# Editing a nanobody against a ribonuclease P protein

The target is the protein component of ribonuclease P from an Oscillospiraceae bacterium, and the starting design is a nanobody that sits against its strands and neighboring helices. All structures and outcomes here are computed predictions, untested by experiment.

Target: MKNTVSIKENREFSYLYRRGKFISSDCLIIYFRANRFNKNRLGITVSKKVGKAVIRNRVRRRIKESYREVESMLPLSYDFVIVARSSASLADYKKILSALKYLFKKAGLLSYEKNTDRDN

Starting design: QVQLVESGGGSVQAGGSLRLSCAASGQTLSDHVMGWFRQAPGKEREGVAALIDIVDYTYYADSVKGRFTVSLDNAKNTVYLQMNSLKPEDTALYYCAALGLTSGSVFPEKYFAYWGQGTQVTVSA

This is the structural model for those sequences.
């Protein structure tokens, strides 16, 4: 990831749950809030309710890869936590990516037009 | 569509305990934001506690922290508020509420789409 660093500490996740806004779909939830850094920060939560460790790690990997694909379309200076819901265990990569794009668009954070004006 | 029904209110002397229940029908509560609110006579409704079970998150207002505990029984689709060391200022009508599945933030009550009818708690000195 070029513009995003990981959120590692539990207190930072908790702060976003308490103070952030959220938007949900059938398989994912995003929590988000503006930050004061020149980078985005990303946490991924896959609870034990999603499945056993192999399933949770697969879901986490698909979410991280989907985020990498959309990262260039996001503004800087945001904290994100992406939460997998139970149905994420049954979702393929296309479903996860589609859901993540939808959530960022609904949050008003996705620039849909990567056009010639914005290559620079 | 979620329907919420509170129970477990009543009268108790200061220092006592009560457990409120909020049974839900329609949808499972585990990845909703569940909240408990209260309203004393002549005052604005205030947030008391919140639970987001899917991320193991609980939140408490400063006035109740350490005395109240929120929990969820997924099998019964019921959220509980255990209230210990009750004080006369805890006297209020207590509401269970749920955020919709689409968007929101914790504690602005305007984002809670589903509300119970309320259960009265009265704490005498």
């Amino acid at each position: 990831m070029k513009n995003t660093v990981s959120i590692k500490e539990n207190r930072e996740f908790s702060y976003l749950y308490r103070r952030g806004k959220f938007i949900s779909s059938d398989c994912l939830i995003i929590y988000f809030r503006a930050n004061r850094f020149n980078k985005n920060r990303l946490g991924i939560t896959v609870s034990k309710k999603v499945g056993k460790a192999v399933i949770r790690n697969r879901v986490r990997r698909r979410i991280k890869e989907s985020y990498r694909e959309v990262e260039s379309m996001l503004p800087l200076s945001y904290d994100f936590v992406i939460v997998a819901r139970s149905s994420a265990s049954l979702a393929d990569y296309k479903k996860i990516l589609s859901a993540l794009k939808y959530l960022f668009k609904k949050a008003g954070l996705l620039s849909y037009e990567k056009n010639t004006d914005r290559d620079n | 569509q979620v329907q919420l029904v509170e129970s477990g209110g009543g009268s108790v002397q200061a220092g006592g305990s009560l457990r409120l229940s909020c049974a839900a029908s329609g949808q499972t509560l585990s990845d909703h934001v569940m909240g408990w609110f209260r309203q004393a006579p002549g005052k604005e409704r205030e947030g008391v506690a919140a639970l987001i079970d899917i991320v193991d998150y609980t939140y408490y207002a400063d006035s109740v922290k350490g005395r109240f505990t929120v929990s969820l029984d997924n099998a019964k689709n019921t959220v509980y508020l255990q209230m210990n060391s009750l004080k006369p200022e805890d006297t209020a009508l207590y509401y269970c509420a749920a955020l919709g599945l689409t968007s929101g933030s914790v504690f602005p009550e305007k984002y809670f789409a589903y509300w119970g009818q309320g259960t009265q708690v009265t704490v005498s000195a």

Numbering runs sequentially along each chain, without an antibody scheme. In the binder's CDR1, D31 forms a salt bridge with target R85. In CDR2, D53 pairs with target K49, I54 and V55 lie around target V83, and Y57 and Y59 rest on the helix bearing target R18. CDR3 follows the target strand from F22 to S24, combining side-chain packing with backbone hydrogen bonds.

Each design is made from, and compared with, the best one so far, called the template.

Design 1. V55P replaces a CDR2 valine that packs against target Y17, T45 and V83. Predicted affinity is lower, and the template stays. The complex cannot be modelled reliably, so the reason is uncertain, but proline restricts the backbone and removes its amide hydrogen, which may not suit this loop.

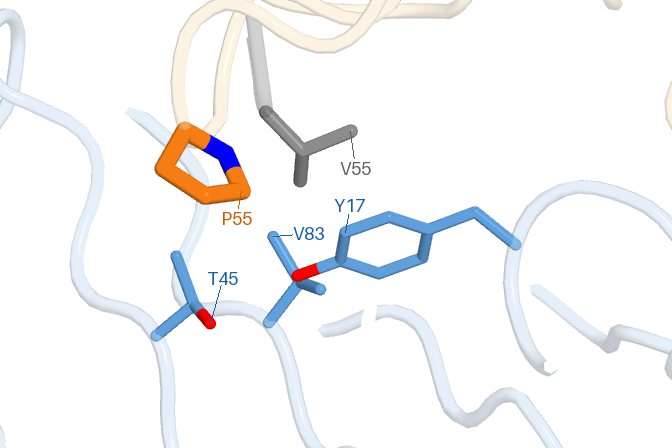
V55P beside target Y17, T45 and V83, with the old side chain in gray, the new one in orange and target residues in blue. These views use one predicted model apiece and draw its polar contacts as dashes; the discussion ignores those that don't recur across predictions.

Design 2. Y57F removes the hydroxyl from a CDR2 ring lying against target S14, Y17 and R18. Predicted affinity is essentially unchanged, and the edit is not kept. Phenylalanine meets the same residues, suggesting that the ring does the packing and the hydroxyl adds little.

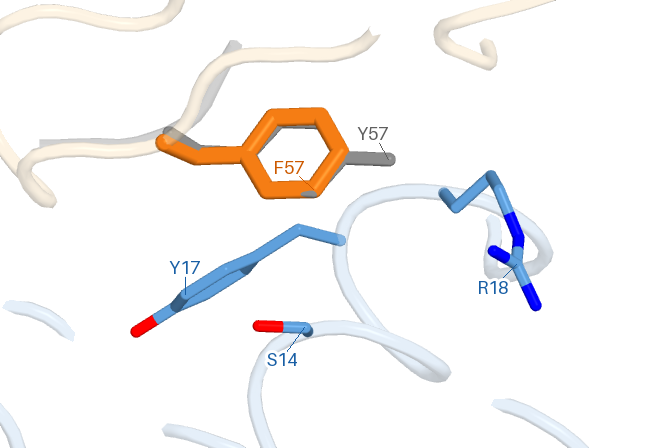
Y57F with target S14, Y17 and R18.

Design 3. Y57F, on the same target helix, is paired with V106S, at a CDR3 valine that only grazes target Y17 and R18. The modelled interface improves, and both edits enter the template. Binder F57 keeps its contacts, S106 hydrogen-bonds to the backbone of target Y17, and binder F107 now rests on target R18. Since Y57F alone is neutral, the serine probably makes the difference, trading a marginal nonpolar contact for a hydrogen bond.

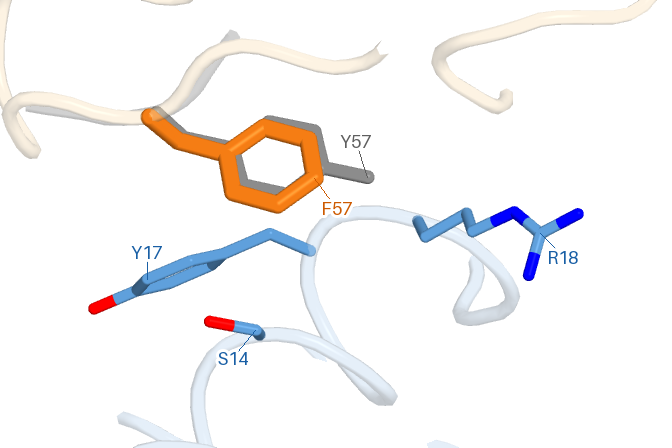
The Y57F edit beside target S14, Y17 and R18.

Design 4. I52L, F57R and S105L come together. Binder I52 lightly touches target Y17 and Y31, F57 covers target S14, Y17 and R18, and S105 hydrogen-bonds to the backbone of target G20. The result is a large predicted loss, and none is kept. No dependable pose emerges. Arginine could be repelled by target R18, and leucine lacks serine's hydroxyl, but the effects cannot be separated.

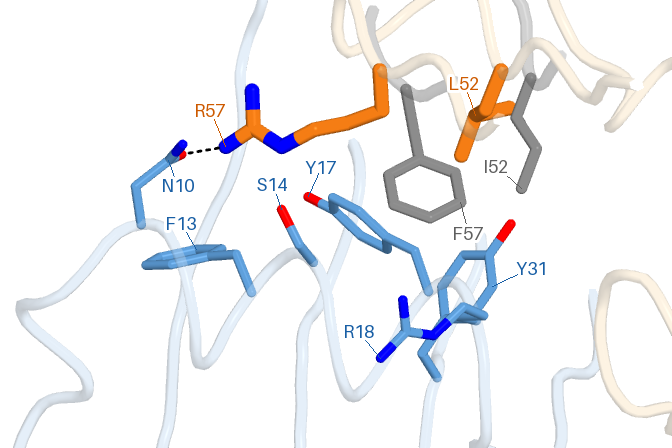
F57R and I52L among target S14, Y17, R18 and Y31.

Design 5. L99G removes a CDR3 side chain that rests on target F22. This is computed to be unfavorable, so leucine stays. Glycine makes no lasting target contact, although binder S106 gains packing against target R18. The likely cost is lost hydrophobic cover for the aromatic ring, perhaps along with a looser loop.

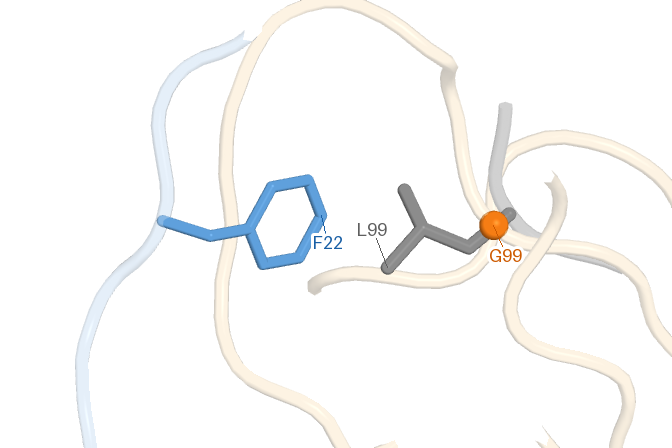
L99G next to target F22.

Design 6. S103R puts a long, charged side chain in place of a CDR3 serine lying against target I23. Predicted binding is about the same, and the template is unchanged. Arginine keeps that packing and adds a hydrogen bond to the backbone of target K106. The cost of ordering and desolvating a flexible side chain may cancel the new bond's value.

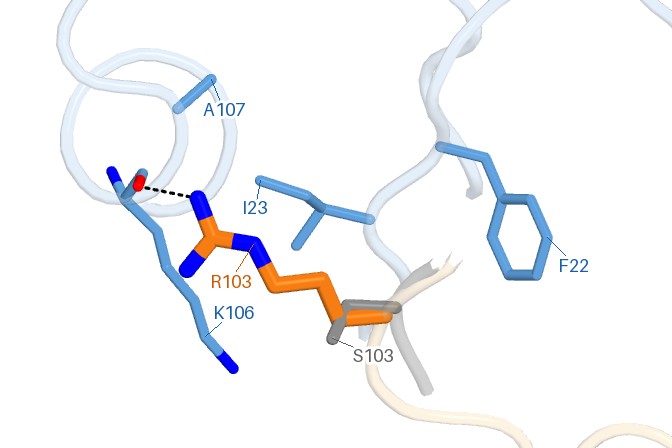
S103R with target F22, I23, K106 and A107.

Design 7. I54V, S105G and P108D are combined. Binder I54 packs against target I29, V83 and R85, S105 bonds to the backbone of target G20, and P108 has no persistent contact. Predicted affinity is higher, and all three are carried forward. The smaller V54 only skims its neighbors. Binder G105 takes over from G104 the backbone hydrogen bond with target F22, and S106 meets target K21. Meanwhile, binder T102 loses its backbone pairing with target S24, and S103 its packing on target I23. CDR3 may fit the strand better in this shifted arrangement, though no single edit can be credited.

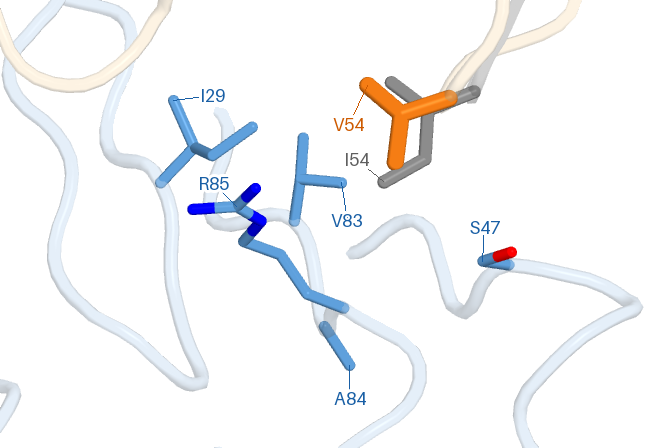
I54V among target I29, S47, V83 and R85.

Design 8. L101Q, G104L and G105L all alter CDR3. Binder L101 lies on target F22 and I29, G104 brushes target F22 and I23, and G105 pairs with the backbone of target F22. The set is predicted to impair binding severely and is dropped. The binder can no longer be placed with confidence. Plausibly, glutamine is too polar for the hydrophobic patch, or the leucines crowd the strand.

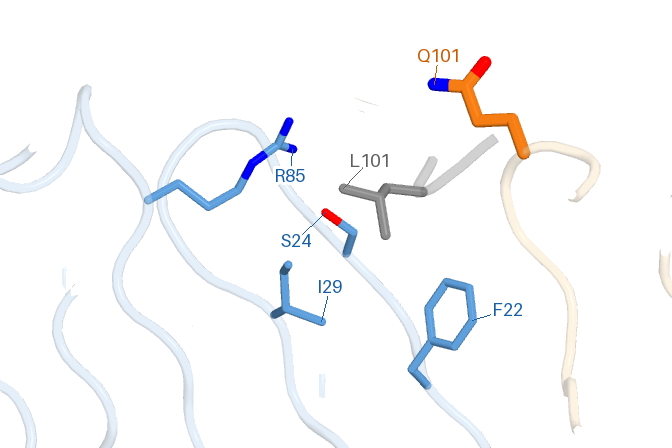
L101Q, laid onto the earlier design's pose, with target F22, S24, I29 and R85.

Design 9. V33M changes a CDR1 valine that packs against target F22, and I52W changes the isoleucine just reaching target Y17 and Y31. Predicted affinity is far lower, so the template stands. There is no trustworthy pose to inspect. Both replacements are larger and may not fit the available space.

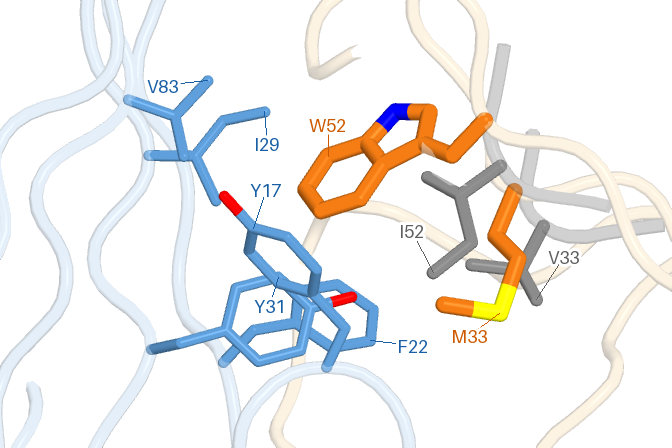
I52W and V33M with target Y17, F22, I29, Y31 and V83.

Design 10. G104L is made alone, at the glycine that skims target F22 and I23. The modelled interface deteriorates sharply, and glycine stays. Leucine reaches target F32 and the backbone of binder T102 bonds to target S24, but binder Y59 loses a hydrogen bond to target R18. Despite the added contacts, the loop probably depends on glycine's small size or backbone freedom.

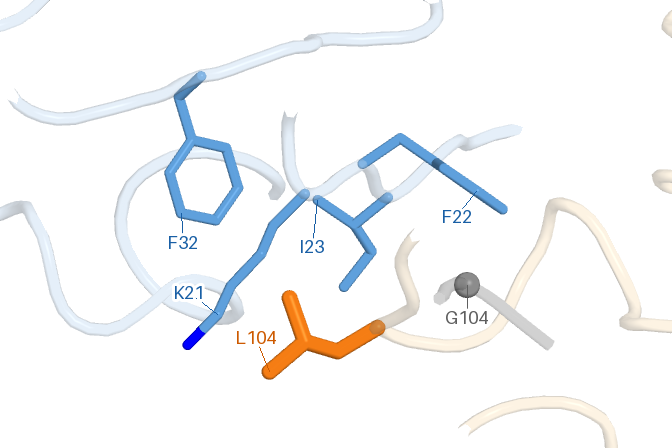
G104L beside target K21, F22, I23 and F32.

Design 11. F107L replaces the CDR3 ring that rests on target R18. It brings a large predicted gain and joins the template. Leucine packs against the same arginine, so the contacts do not explain the difference. A smaller, branched side chain may simply fit more comfortably along the arginine's nonpolar stem.

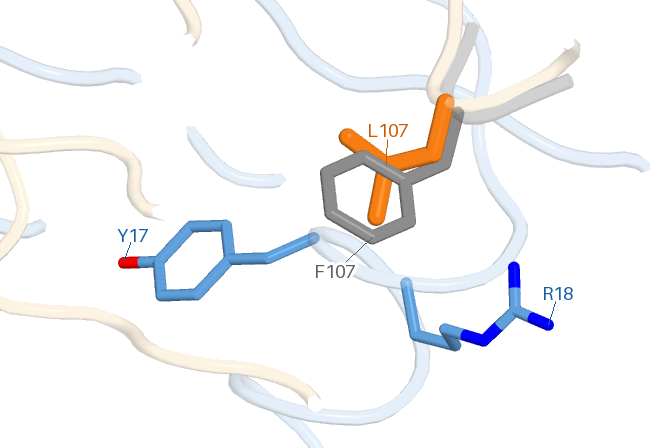
F107L with target Y17 and R18.

Design 12. I52T and G104L change two lightly engaged residues, the first near target Y17 and Y31, the second near target F22 and I23. The pair is computed to be strongly unfavorable and is discarded. Threonine retains only a faint contact with target Y31, while leucine lies against target K21 and F32. Given design 10, G104L could account for the loss, leaving the threonine's share unclear.

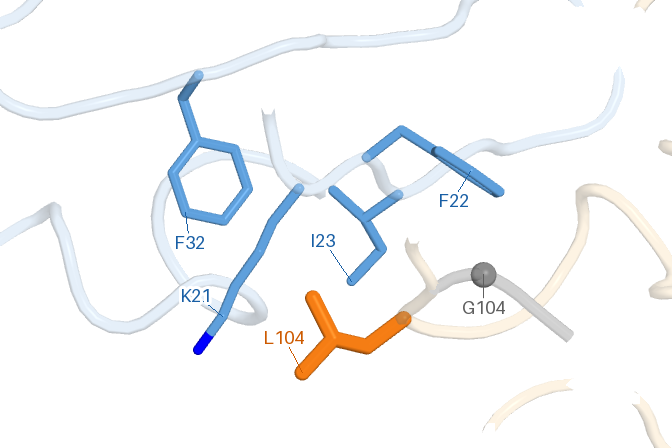
G104L among target K21, F22, I23 and F32.

Design 13. V55P, T102S and G104L are made together. Binder V55 packs against target Y17 and V83, T102 grazes target S24, and G104 skims target F22 and I23. Predicted affinity is much lower, and the template is retained. Proline adds target Y31 to its contacts, serine brushes target I23 and S24, and leucine again meets target K21 and F32. Binder L101 gains backbone pairing with target S24 but loses its packing on target I29. V55P and G104L are each unfavorable alone, so little can be inferred about T102S.

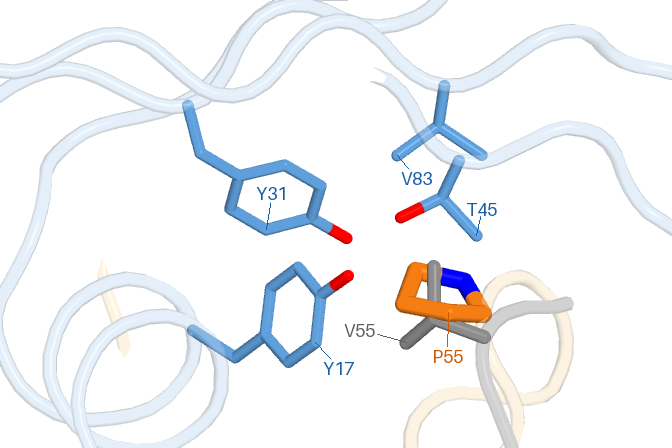
V55P with target Y17, Y31, T45 and V83.

Design 14. V55P is now the only edit, replacing the valine on target Y17 and V83 in the current template. A large predicted loss follows, and valine stays. Proline touches target Y17, Y31 and V83, yet the backbone of binder L101 loses its hydrogen bond to target S24. A constrained CDR2 may shift how the whole binder sits, with effects reaching CDR3.

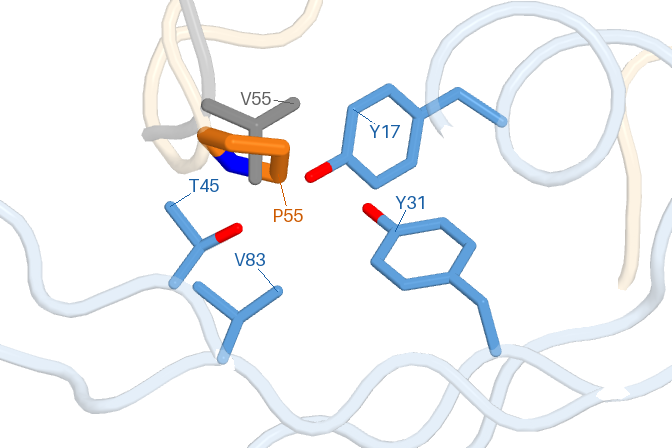
V55P beside target Y17, Y31, T45 and V83.

Design 15. I52T alone puts a smaller, polar residue where isoleucine just touches target Y17 and Y31. It is predicted to impair binding greatly and is not adopted. No reliable pose is found. The isoleucine's slight contacts hardly explain so large an effect, so it may instead support the shape of CDR2.

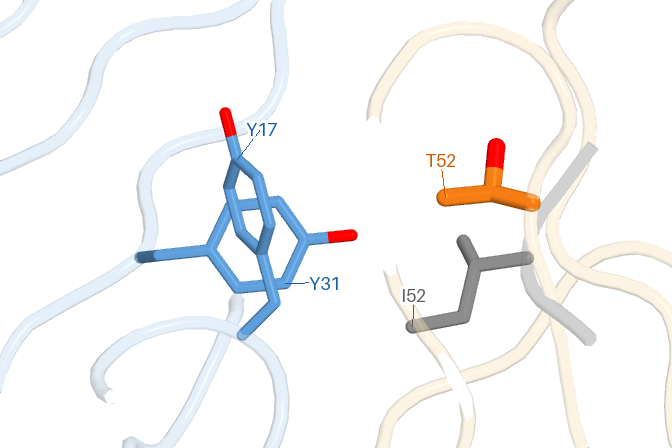
I52T near target Y17 and Y31.

Design 16. V55P and G104L replace the valine on target Y17 and V83 and the glycine beside target F22 and I23. The modelled interface deteriorates markedly, leaving the template as it is. Proline packs only against target Y17, leucine meets target K21 and F32, and binder L101 loses its hold on target I29. Both edits probably restrict their loops, and neither rescues the other.

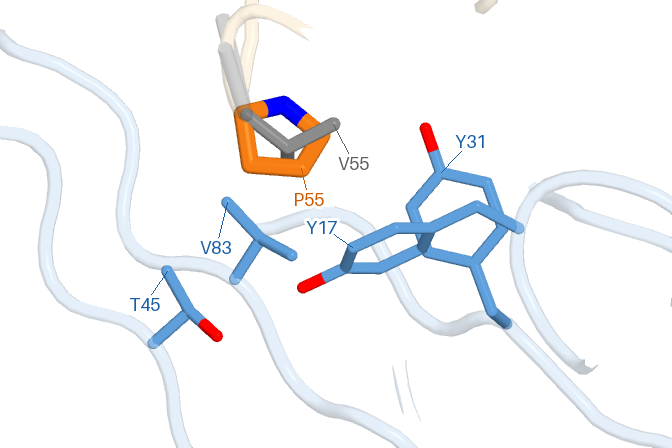
V55P among target Y17, Y31, T45 and V83.

Design 17. L99I, G104T and L107F alter CDR3, where L99 rests on target F22, G104 brushes target F22 and I23, and L107 lies on target R18. The combination is computed to be highly unfavorable and is set aside. Binder I99 and F107 keep those partners, and T104 packs against target I23. Binder V55 gains target T45, while V54 loses target I29. Reversing the edit of design 11 and giving up the glycine are both plausible causes, and the effect of L99I is unresolved.

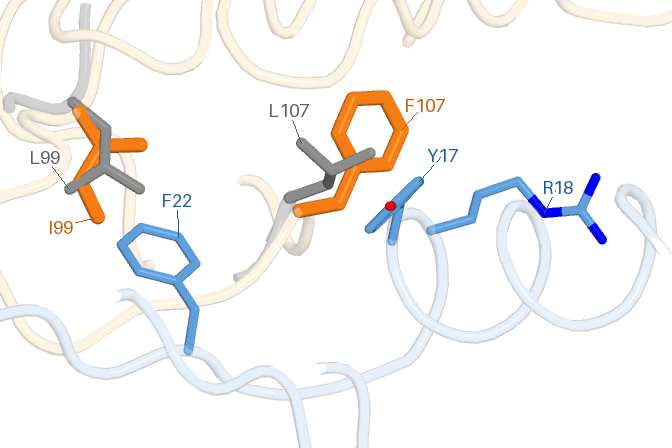
L107F and L99I with target Y17, R18 and F22.

The best overall is design 11, which carries I54V, Y57F, S105G, V106S, F107L and P108D. Its predicted affinity is far higher than that of the starting design, and its interface is modelled with confidence.

Final design: QVQLVESGGGSVQAGGSLRLSCAASGQTLSDHVMGWFRQAPGKEREGVAALIDVVDFTYYADSVKGRFTVSLDNAKNTVYLQMNSLKPEDTALYYCAALGLTSGGSLDEKYFAYWGQGTQVTVSA

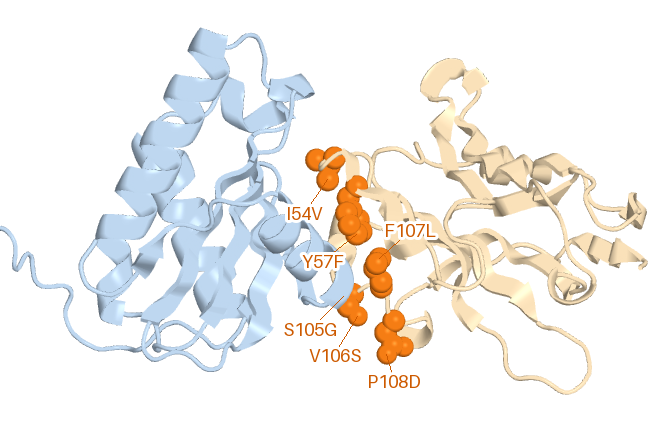
The whole final complex, with the target in pale blue, the binder in pale orange and the side chains that differ from the start as orange spheres.

On the target's strands, the predictions favor a hydrophobic binding surface. Binder V33, L99 and L101 gather around target F22, V54 and L101 cover target I29, and V55 spans target V83 and the helical Y17. Binder D53 adds a salt bridge to target K49, and Y111 a hydrogen bond to target K21, though neither position is varied.

Along the target helix, the predictions favor an aromatic ring at binder position 57, with or without a hydroxyl, and leucine over phenylalanine at 107, which joins binder Y59 against target R18. Serine appears preferable to valine at 106. CDR3 is best kept slender where it follows the target strand, with glycine at 104 and with the backbones of G105 and L101 bonding to target F22 and S24, respectively.

The changes to avoid in the binder, by these predictions, are proline at 55, loss of the side chain at 99, added bulk at 104 and threonine at 52, where leucine and tryptophan also appear only in unfavorable combinations. Residues that scarcely reach the target can be hard to replace, and an extra contact does not by itself raise predicted affinity.